# Substitutions in a minibinder against an NlpC/P60 family protein

The starting design is a helical minibinder of 77 residues that lays its second and third helices against a loop-rich surface of the target, an NlpC/P60 family protein from Solirubrobacterales. Structures and binding changes alike are computed rather than measured, with a prediction model rating each variant's interface.

Target sequence: MRTTNGVRAKRYKGTTVDGRTAYFARVPLAAPAQVQNAVIAANKIVGKPYKWGGGHARVEDSGYDCSGTVSYALIGAQLLDAPLSSYEFDDAWKTGEAGTGQWMTVYGNDSHAFAIIAGLRLDTSAAYDKGGLKGPQWRPNNRKDADDFVATHPAGL

Starting design: SVTAEDVKEFLKRLGIPPGDYEDLIIFVLALTTVEEAEKMEQEFLDNLKENGMDTPENLKILEAGFAKKKADVLANQ

Co-folded model of the target and the binder:
């Protein structure tokens, strides 16, 4: 079943300001403002390189790791004040609720974090994304191993 | 050959946080040329320096780990 334009983030291929290929997401205009802002924020960092520890010591960084990428989107959405590590999403996301959300789900465990936002996956790993680029990217599908992660979501989202 | 467990132990010895392990294991295992491995080794070195982790011990661990991966890549060409 096709969703209407404006309720899901739709992926498109583009070029970053410094000339890298990246997959961006159209902002879902019918989504809550916080969801729209999360998509806007993530679009600023897709196509940047993976950098272990990236996005933690400084929110604006030259590269991002898995949890730094998720944190960047949530900070841009004003749903998080400072970056978290992957196990902090796994262990206790203090402002979140357990389980999958209607608009956003954050997946975390000891070794990785990713998010589903308005139907698109935000992930630094190309796992289950054949031919996908490494580093922060919008990706078309959830992961088959999502059950190996703890799912949480912001209250009301 | 170099395995996921080899890479995990390498990362642990360097003191890299476990939250980065999935991505870094995938990236190291995907290396297929010496040139790619040398580029990634330099990226690791630069990041160690940025974080104040470029101790003599860590530099030896880094060199040995990528030497093993480069040998593995050459054996598979």
């Amino acid at each position: 079943m096709r969703t209407t334009n404006g309720v899901r983030a739709k992926r498109y291929k583009g070029t970053t300001v410094d000339g890298r290929t990246a997959y961006f997401a159209r902002v879902p205009l019918a989504a809550p403002a916080q969801v729209q802002n999360a998509v806007i924020a993530a679009n600023k960092i897709v196509g940047k390189p993976y950098k272990w520890g990236g996005g933690h010591a400084r929110v604006e960084d030259s590269g991002y790791d898995c949890s730094g990428t998720v944190s960047y989107a949530l900070i841009g959405a004003q749903l998080l004040d400072a970056p978290l590590s992957s196990y902090e999403f796994d262990d206790a996301w203090k402002t979140g609720e357990a389980g999958t959300g209607q608009w956003m789900t954050v997946y975390g465990n000891d070794s990785h974090a990713f998010a589903i936002i308005a139907g698109l996956r935000l992930d630094t790993s190309a796992a289950y994304d054949k031919g996908g680029l490494k580093g922060p990217q919008w990706r078309p599908n959830n992961r088959k191993d999502a059950d190996d992660f703890v799912a949480t979501h912001p209250a009301g989202l | 050959s170099v395995t996921a467990e080899d890479v995990k132990e390498f990362l642990k010895r360097l003191g890299i946080p476990p939250g980065d392990y999935e991505d870094l294991i995938i990236f190291v295992l995907a290396l297929t040329t010496v040139e790619e491995a040398e580029k990634m080794e330099q990226e690791f070195l630069d990041n160690l320096k940025e974080n104040g982790m470029d101790t003599p011990e860590n530099l030896k661990i880094l060199e040995a780990g990528f030497a093993k991966k480069k040998a593995d890549v050459l054996a598979n060409q």

On helix 2, the binder's G19 and E22 form backbone hydrogen bonds with target D110 and S111, and E22 also pairs with target R143. The binder's D20 hydrogen-bonds to target Y50 and lies near target D65, while its D23 bonds to target H112, T124 and the S125 backbone. Binder residues L24 and F27 rest against target Y50.

The target's W52 is surrounded by the binder's I16, D20, L24, N47, L48 and M53. On helix 3, the binder's E50 forms salt bridges with target K51 and R58. Each step modifies the current lead, initially this design.

## Step 1: G19D and N47M

With G19D and N47M, the design ranks lower. The new aspartate hydrogen-bonds to target S67 and S86, but loses the backbone bond to target D110 and brings another negative charge near target D65. Methionine touches target W52 without bonding to its backbone, and the binder's L24 loses target Y50 and W52. The new bonds apparently do not cover these costs.

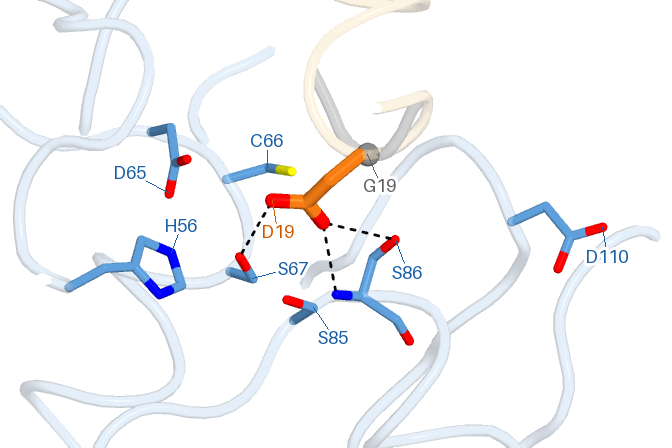
G19D near target D65, S67, S86 and D110, with the old side chain in gray, the new in orange and target residues in blue. Each close-up shows one of several predicted models, with close polar atoms joined by dashes; the text goes by what most predictions agree on, which may be fewer bonds.

## Step 2: D20F and N47V

D20F together with N47V is predicted to bind far worse. The binder cannot be placed reliably, so its new contacts are unknown. Neither hydrophobic side chain can supply the original hydrogen bonds to target Y50 and the W52 backbone, which may explain the decline.

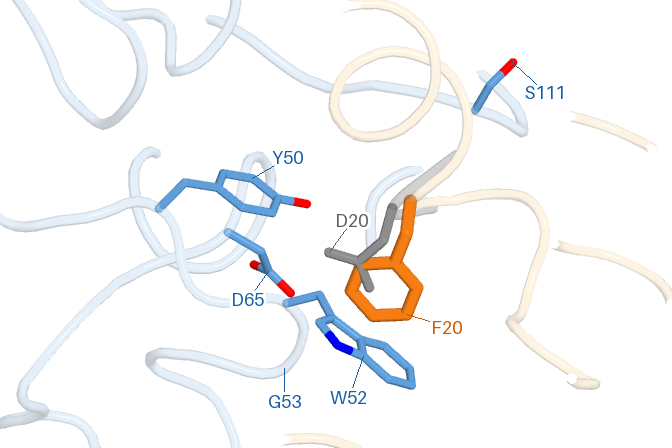
D20F with target Y50, W52 and D65.

## Step 3: I16V, D23S and F27H

The modelled interface deteriorates sharply under I16V, D23S and F27H, leaving no dependable pose. Serine is probably too short to bridge target H112, T124 and S125 as the aspartate does. The other substitutions reduce the hydrophobic surface offered to target W52 and Y50, so the blame cannot be assigned to one.

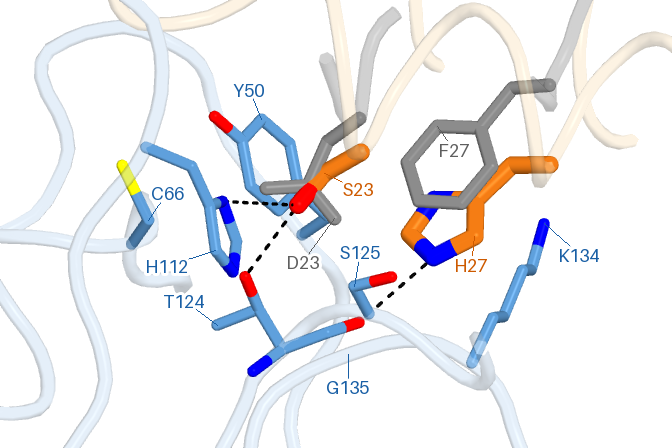
D23S and F27H among target Y50, H112, T124, S125 and K134.

## Step 4: D20L and N47I

Combining D20L and N47I sends computed binding steeply down, and the binder's placement becomes uncertain. As in step 2, hydrocarbon replaces the polar groups beside target Y50 and W52. Although these target residues are aromatic, their hydroxyl and backbone groups may need polar partners once covered.

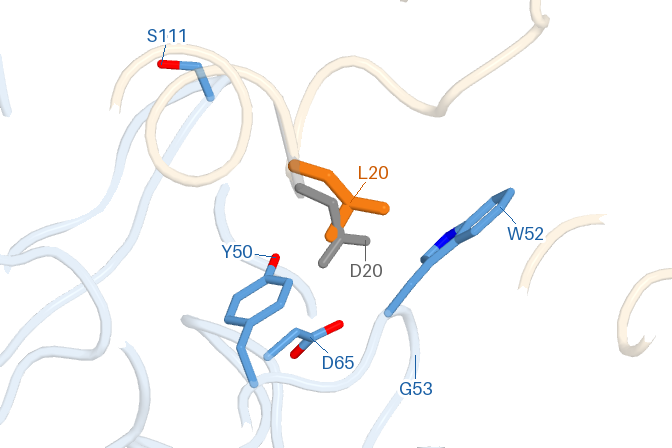
D20L beside target Y50, W52 and D65.

## Step 5: L24I, I26V and N47L

The variant carrying L24I, I26V and N47L ranks far lower, with no trustworthy structure of the complex. Leucine is about the size of asparagine but puts a nonpolar tip by the target's W52 backbone. Branching closer to the main chain at binder position 24 could also spoil the fit against target Y50 and W52.

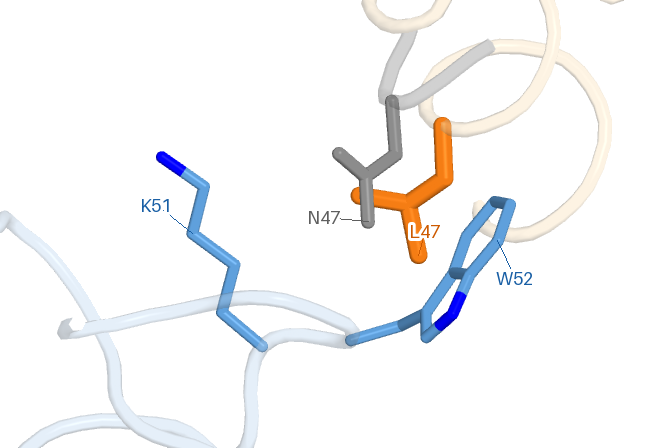
N47L next to target K51 and W52.

## Step 6: E22Q, F44N and E50K

E22Q, F44N and E50K are predicted to weaken binding greatly. No clear docking emerges, but the old contacts suggest a charge effect: glutamine gives up the salt bridge to target R143, and lysine would face the positive target K51 and R58. The binder's F44 only grazes target W52, though replacing it could disturb the binder's own fold.

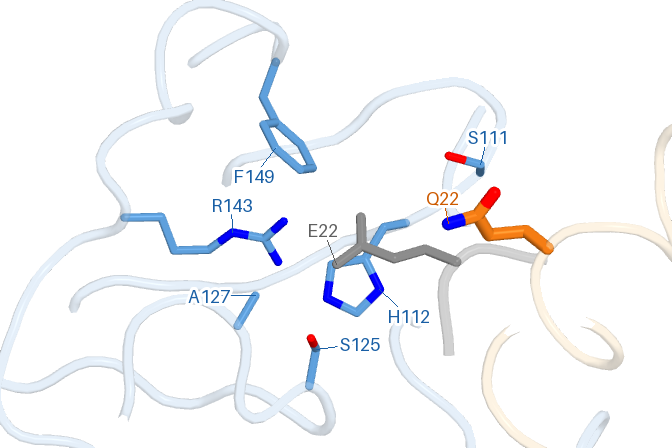
E22Q, with the variant laid onto the earlier design's pose, near target S111, H112 and R143.

## Step 7: I16Y, E22L and E50W

After I16Y, E22L and E50W, computed binding falls a long way and the pose is unresolved. Hydrophobic residues replace the glutamates that pair with target R143, K51 and R58, plausibly leaving those charges unsatisfied. The tyrosine may also crowd target W52.

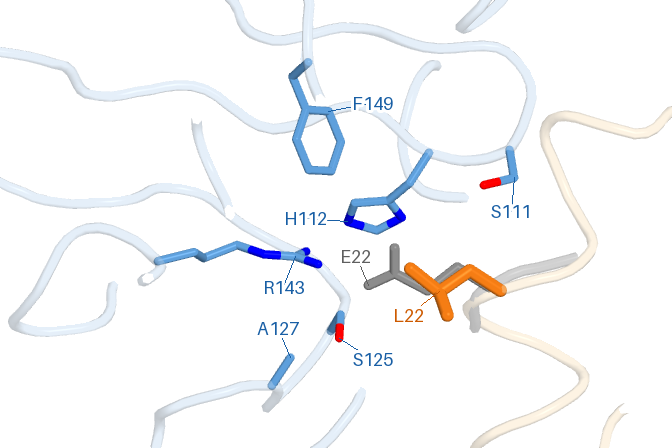
E22L, with the variant superposed on the earlier design's pose, beside target S111, H112 and R143.

## Step 8: D20W, L24A and F27T

With D20W, L24A and F27T, the design is predicted to bind much worse and finds no reliable position. Tryptophan demands far more room than aspartate, while alanine and threonine shrink the side chains that cover target Y50. Either effect could unseat helix 2. The starting design remains the current lead.

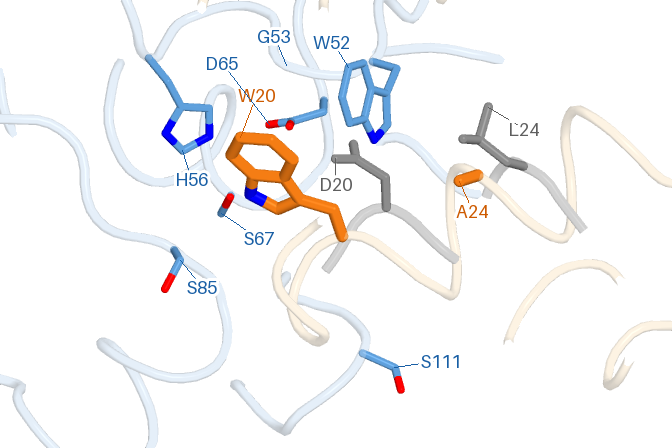
D20W and L24A with target W52, H56 and D65.

## Step 9: I26E and N51H

With I26E and N51H, the modelled interface improves. Where isoleucine merely brushes target S125, glutamate hydrogen-bonds to it and to the target's A126 backbone. Histidine likewise turns a marginal contact with target W52 into close packing and a bond to its backbone.

Elsewhere, the binder's P17 meets target W52 and its E43 pairs with target K134, although its L24 leaves target W52. Both substitutions seem to engage polar groups at the interface's edge, and their contributions cannot be separated. Both are carried forward in the current lead.

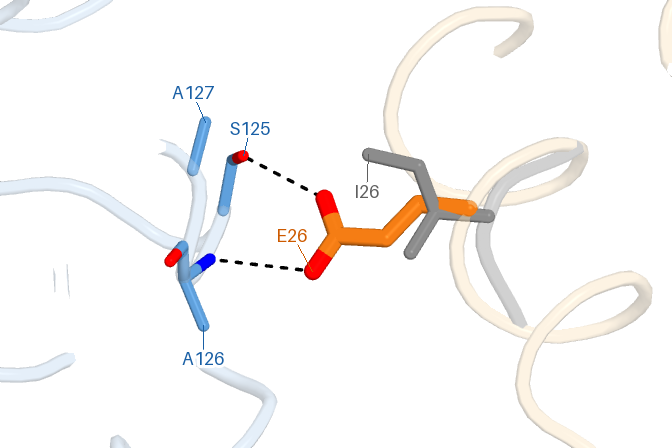
I26E alongside target S125, A126 and A127.

## Step 10: Y21G

Y21G alone ranks lower and is not kept. Tyrosine and glycine each make only glancing contact with target S111, so direct contacts do not explain the drop. Glycine may loosen helix 2, and the salt bridge from binder E43 to target K134 disappears, which hints at an indirect effect.

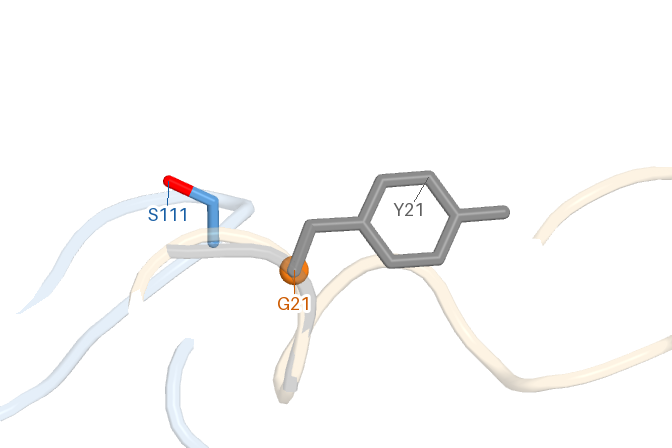
Y21G near target S111.

## Step 11: E22D, E43I and M53S

Together, E22D, E43I and M53S are predicted to weaken binding severely, and the complex has no well-defined arrangement. Aspartate preserves the charge but may fall short of target R143. Isoleucine cannot form the salt bridge to target K134, and serine offers target W52 less surface than methionine. Any of these could contribute.

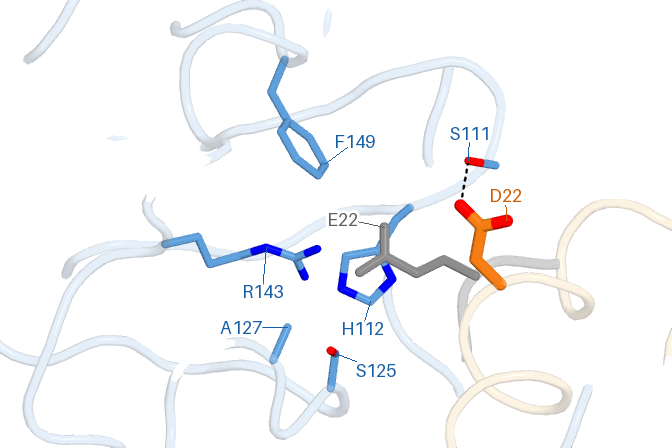
E22D with target S111, H112 and R143.

## Step 12: N47D

Computed binding goes up with N47D, which enters the current lead. The aspartate stays against target W52 but loses the hydrogen bond to its backbone, so that bond is dispensable here. No new contact explains the gain. One possibility is that a negative charge of nearly unchanged shape suits the neighbourhood of target K51.

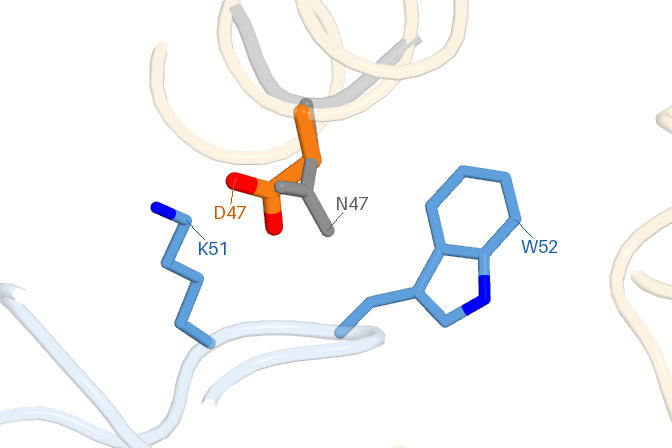
N47D beside target K51 and W52.

## Step 13: D47Q and E50Q

The pair D47Q and E50Q ranks far lower. The binder's Q47 regains the bond to the target's W52 backbone, but its Q50 loses the salt bridges to target K51 and R58, retaining only a faint touch on the lysine. Lost charge pairing is a likely cause, though the longer side chain at binder position 47 may share responsibility.

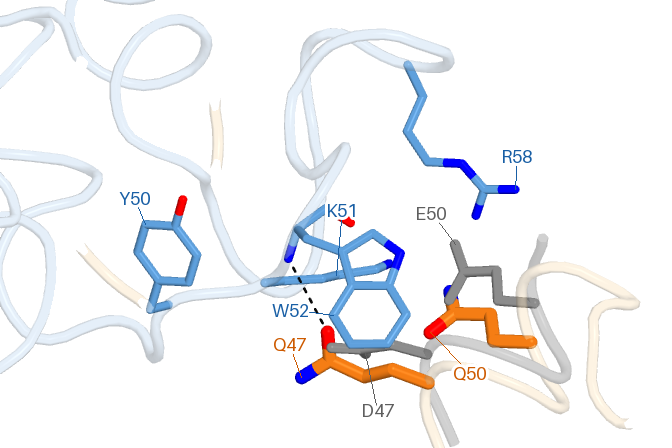
D47Q and E50Q with target Y50, K51, W52 and R58.

## Step 14: G19S, D20N and D47N

The design with G19S, D20N and D47N is predicted to bind better and becomes the current lead. Serine keeps the backbone bond to target D110, and the restored N47 bonds to the target's W52 backbone again. The binder's N20 gives up a hydrogen bond that the aspartate makes to target W52 in the previous lead, keeps the one to target Y50, and gains one to target D65.

Turning a close approach of like charges at target D65 into a hydrogen bond is an attractive explanation, since an amide can donate where a carboxylate cannot. However, D20N is not tested alone.

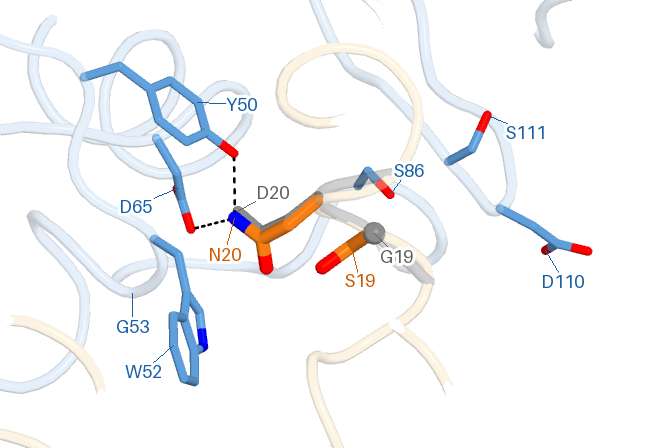
D20N and G19S among target Y50, W52, D65 and D110.

## Step 15: N47Y

N47Y makes the modelled interface deteriorate badly. Tyrosine still touches target W52 but lacks the backbone bond, a loss that is tolerated in step 12. Bulk is the likelier problem, because the effects spread: the binder's P17 leaves target W52 as its L24 returns there, and its D23 loses both its packing against target T124 and its bond to the target's S125 backbone. The ring appears to shift how the binder sits.

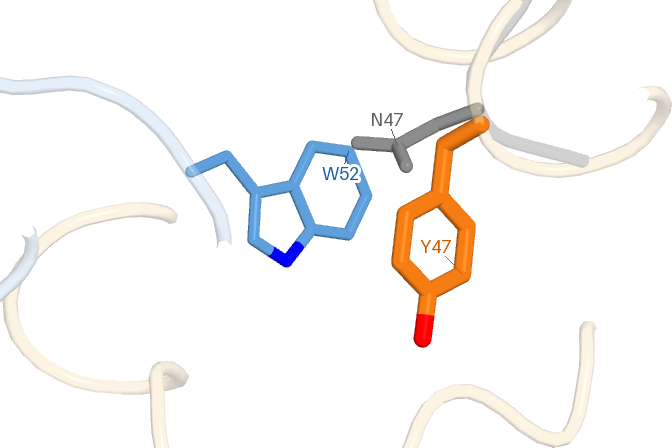
N47Y at target W52, with the old binder laid onto the new pose.

## Step 16: E43S and N47H

Computed binding drops heavily with E43S and N47H. Serine loses the salt bridge to target K134 and finds no lasting partner. Histidine lies against target K51 and W52 without the backbone bond. A ring may again fit poorly at binder position 47, but its effect cannot be separated from the lost charge pair.

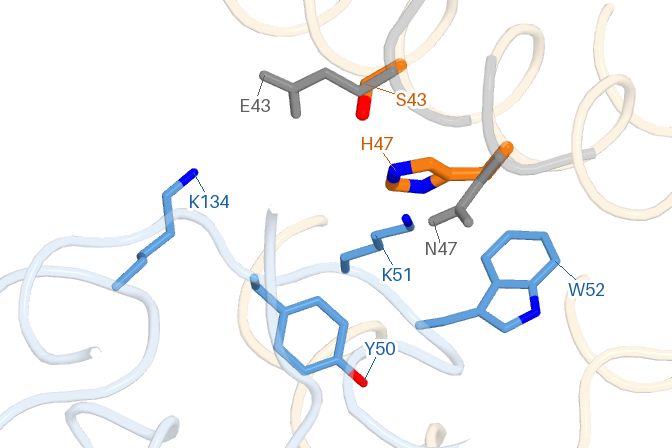
N47H and E43S with target Y50, K51, W52 and K134.

## Step 17: P18V, E26A and E50F

The combination of P18V, E26A and E50F ranks far below the current lead. Valine gains contact with target S111, but alanine loses the hydrogen bonds to target S125 and A126. Phenylalanine leans on target K51 in place of the salt bridges to target K51 and R58. The bonds from binder S19 to target D110 and from binder N20 to target D65 also vanish. Extra packing, including binder L24 against target W52, seems a poor exchange for these polar contacts.

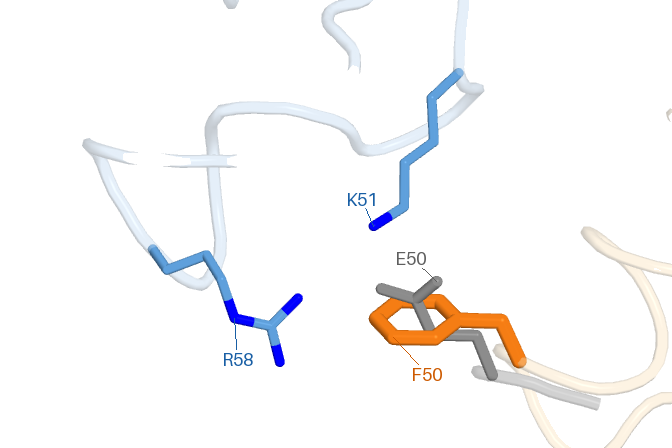
E50F beside target K51 and R58.

## The final design

The best design is the one from step 14. It carries G19S, D20N, I26E and N51H, with binder position 47 back at asparagine. It is predicted to bind far better than the start, and its interface is modelled with confidence.

Final design: SVTAEDVKEFLKRLGIPPSNYEDLIEFVLALTTVEEAEKMEQEFLDNLKEHGMDTPENLKILEAGFAKKKADVLANQ

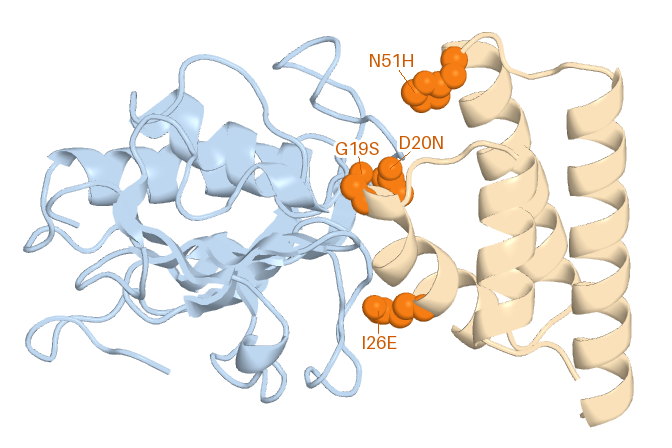
The whole final complex, with the target in pale blue, the binder in pale orange and the side chains that differ from the start as orange spheres.

## What this target wants from a binder

Along helix 2, the predictions favor closely matched polar side chains: an amide at binder position 20 between target Y50 and D65, glutamate at 22 for target R143, aspartate at 23 for target H112, T124 and S125, and glutamate at 26 for target S125 and A126. A small, uncharged residue at 19 preserves the backbone bond to target D110. On helix 3, they favor glutamates at 43 and 50, facing target K134 and the target's K51 and R58 respectively.

The target's aromatic residues provide much of the packing, with binder L24 and F27 covering target Y50, and binder I16, P17, L48, H51 and M53 gathered around target W52. Beside that tryptophan, binder position 47 does best with a compact polar residue, aspartate or asparagine.

The clearest things to avoid, each tested alone, are tyrosine at binder position 47 and glycine at 21. The predictions also disfavor large hydrophobic residues at 20 and removal of the salt-bridging glutamates, although these lessons, like most of the preferences above, rest on substitutions made in combination.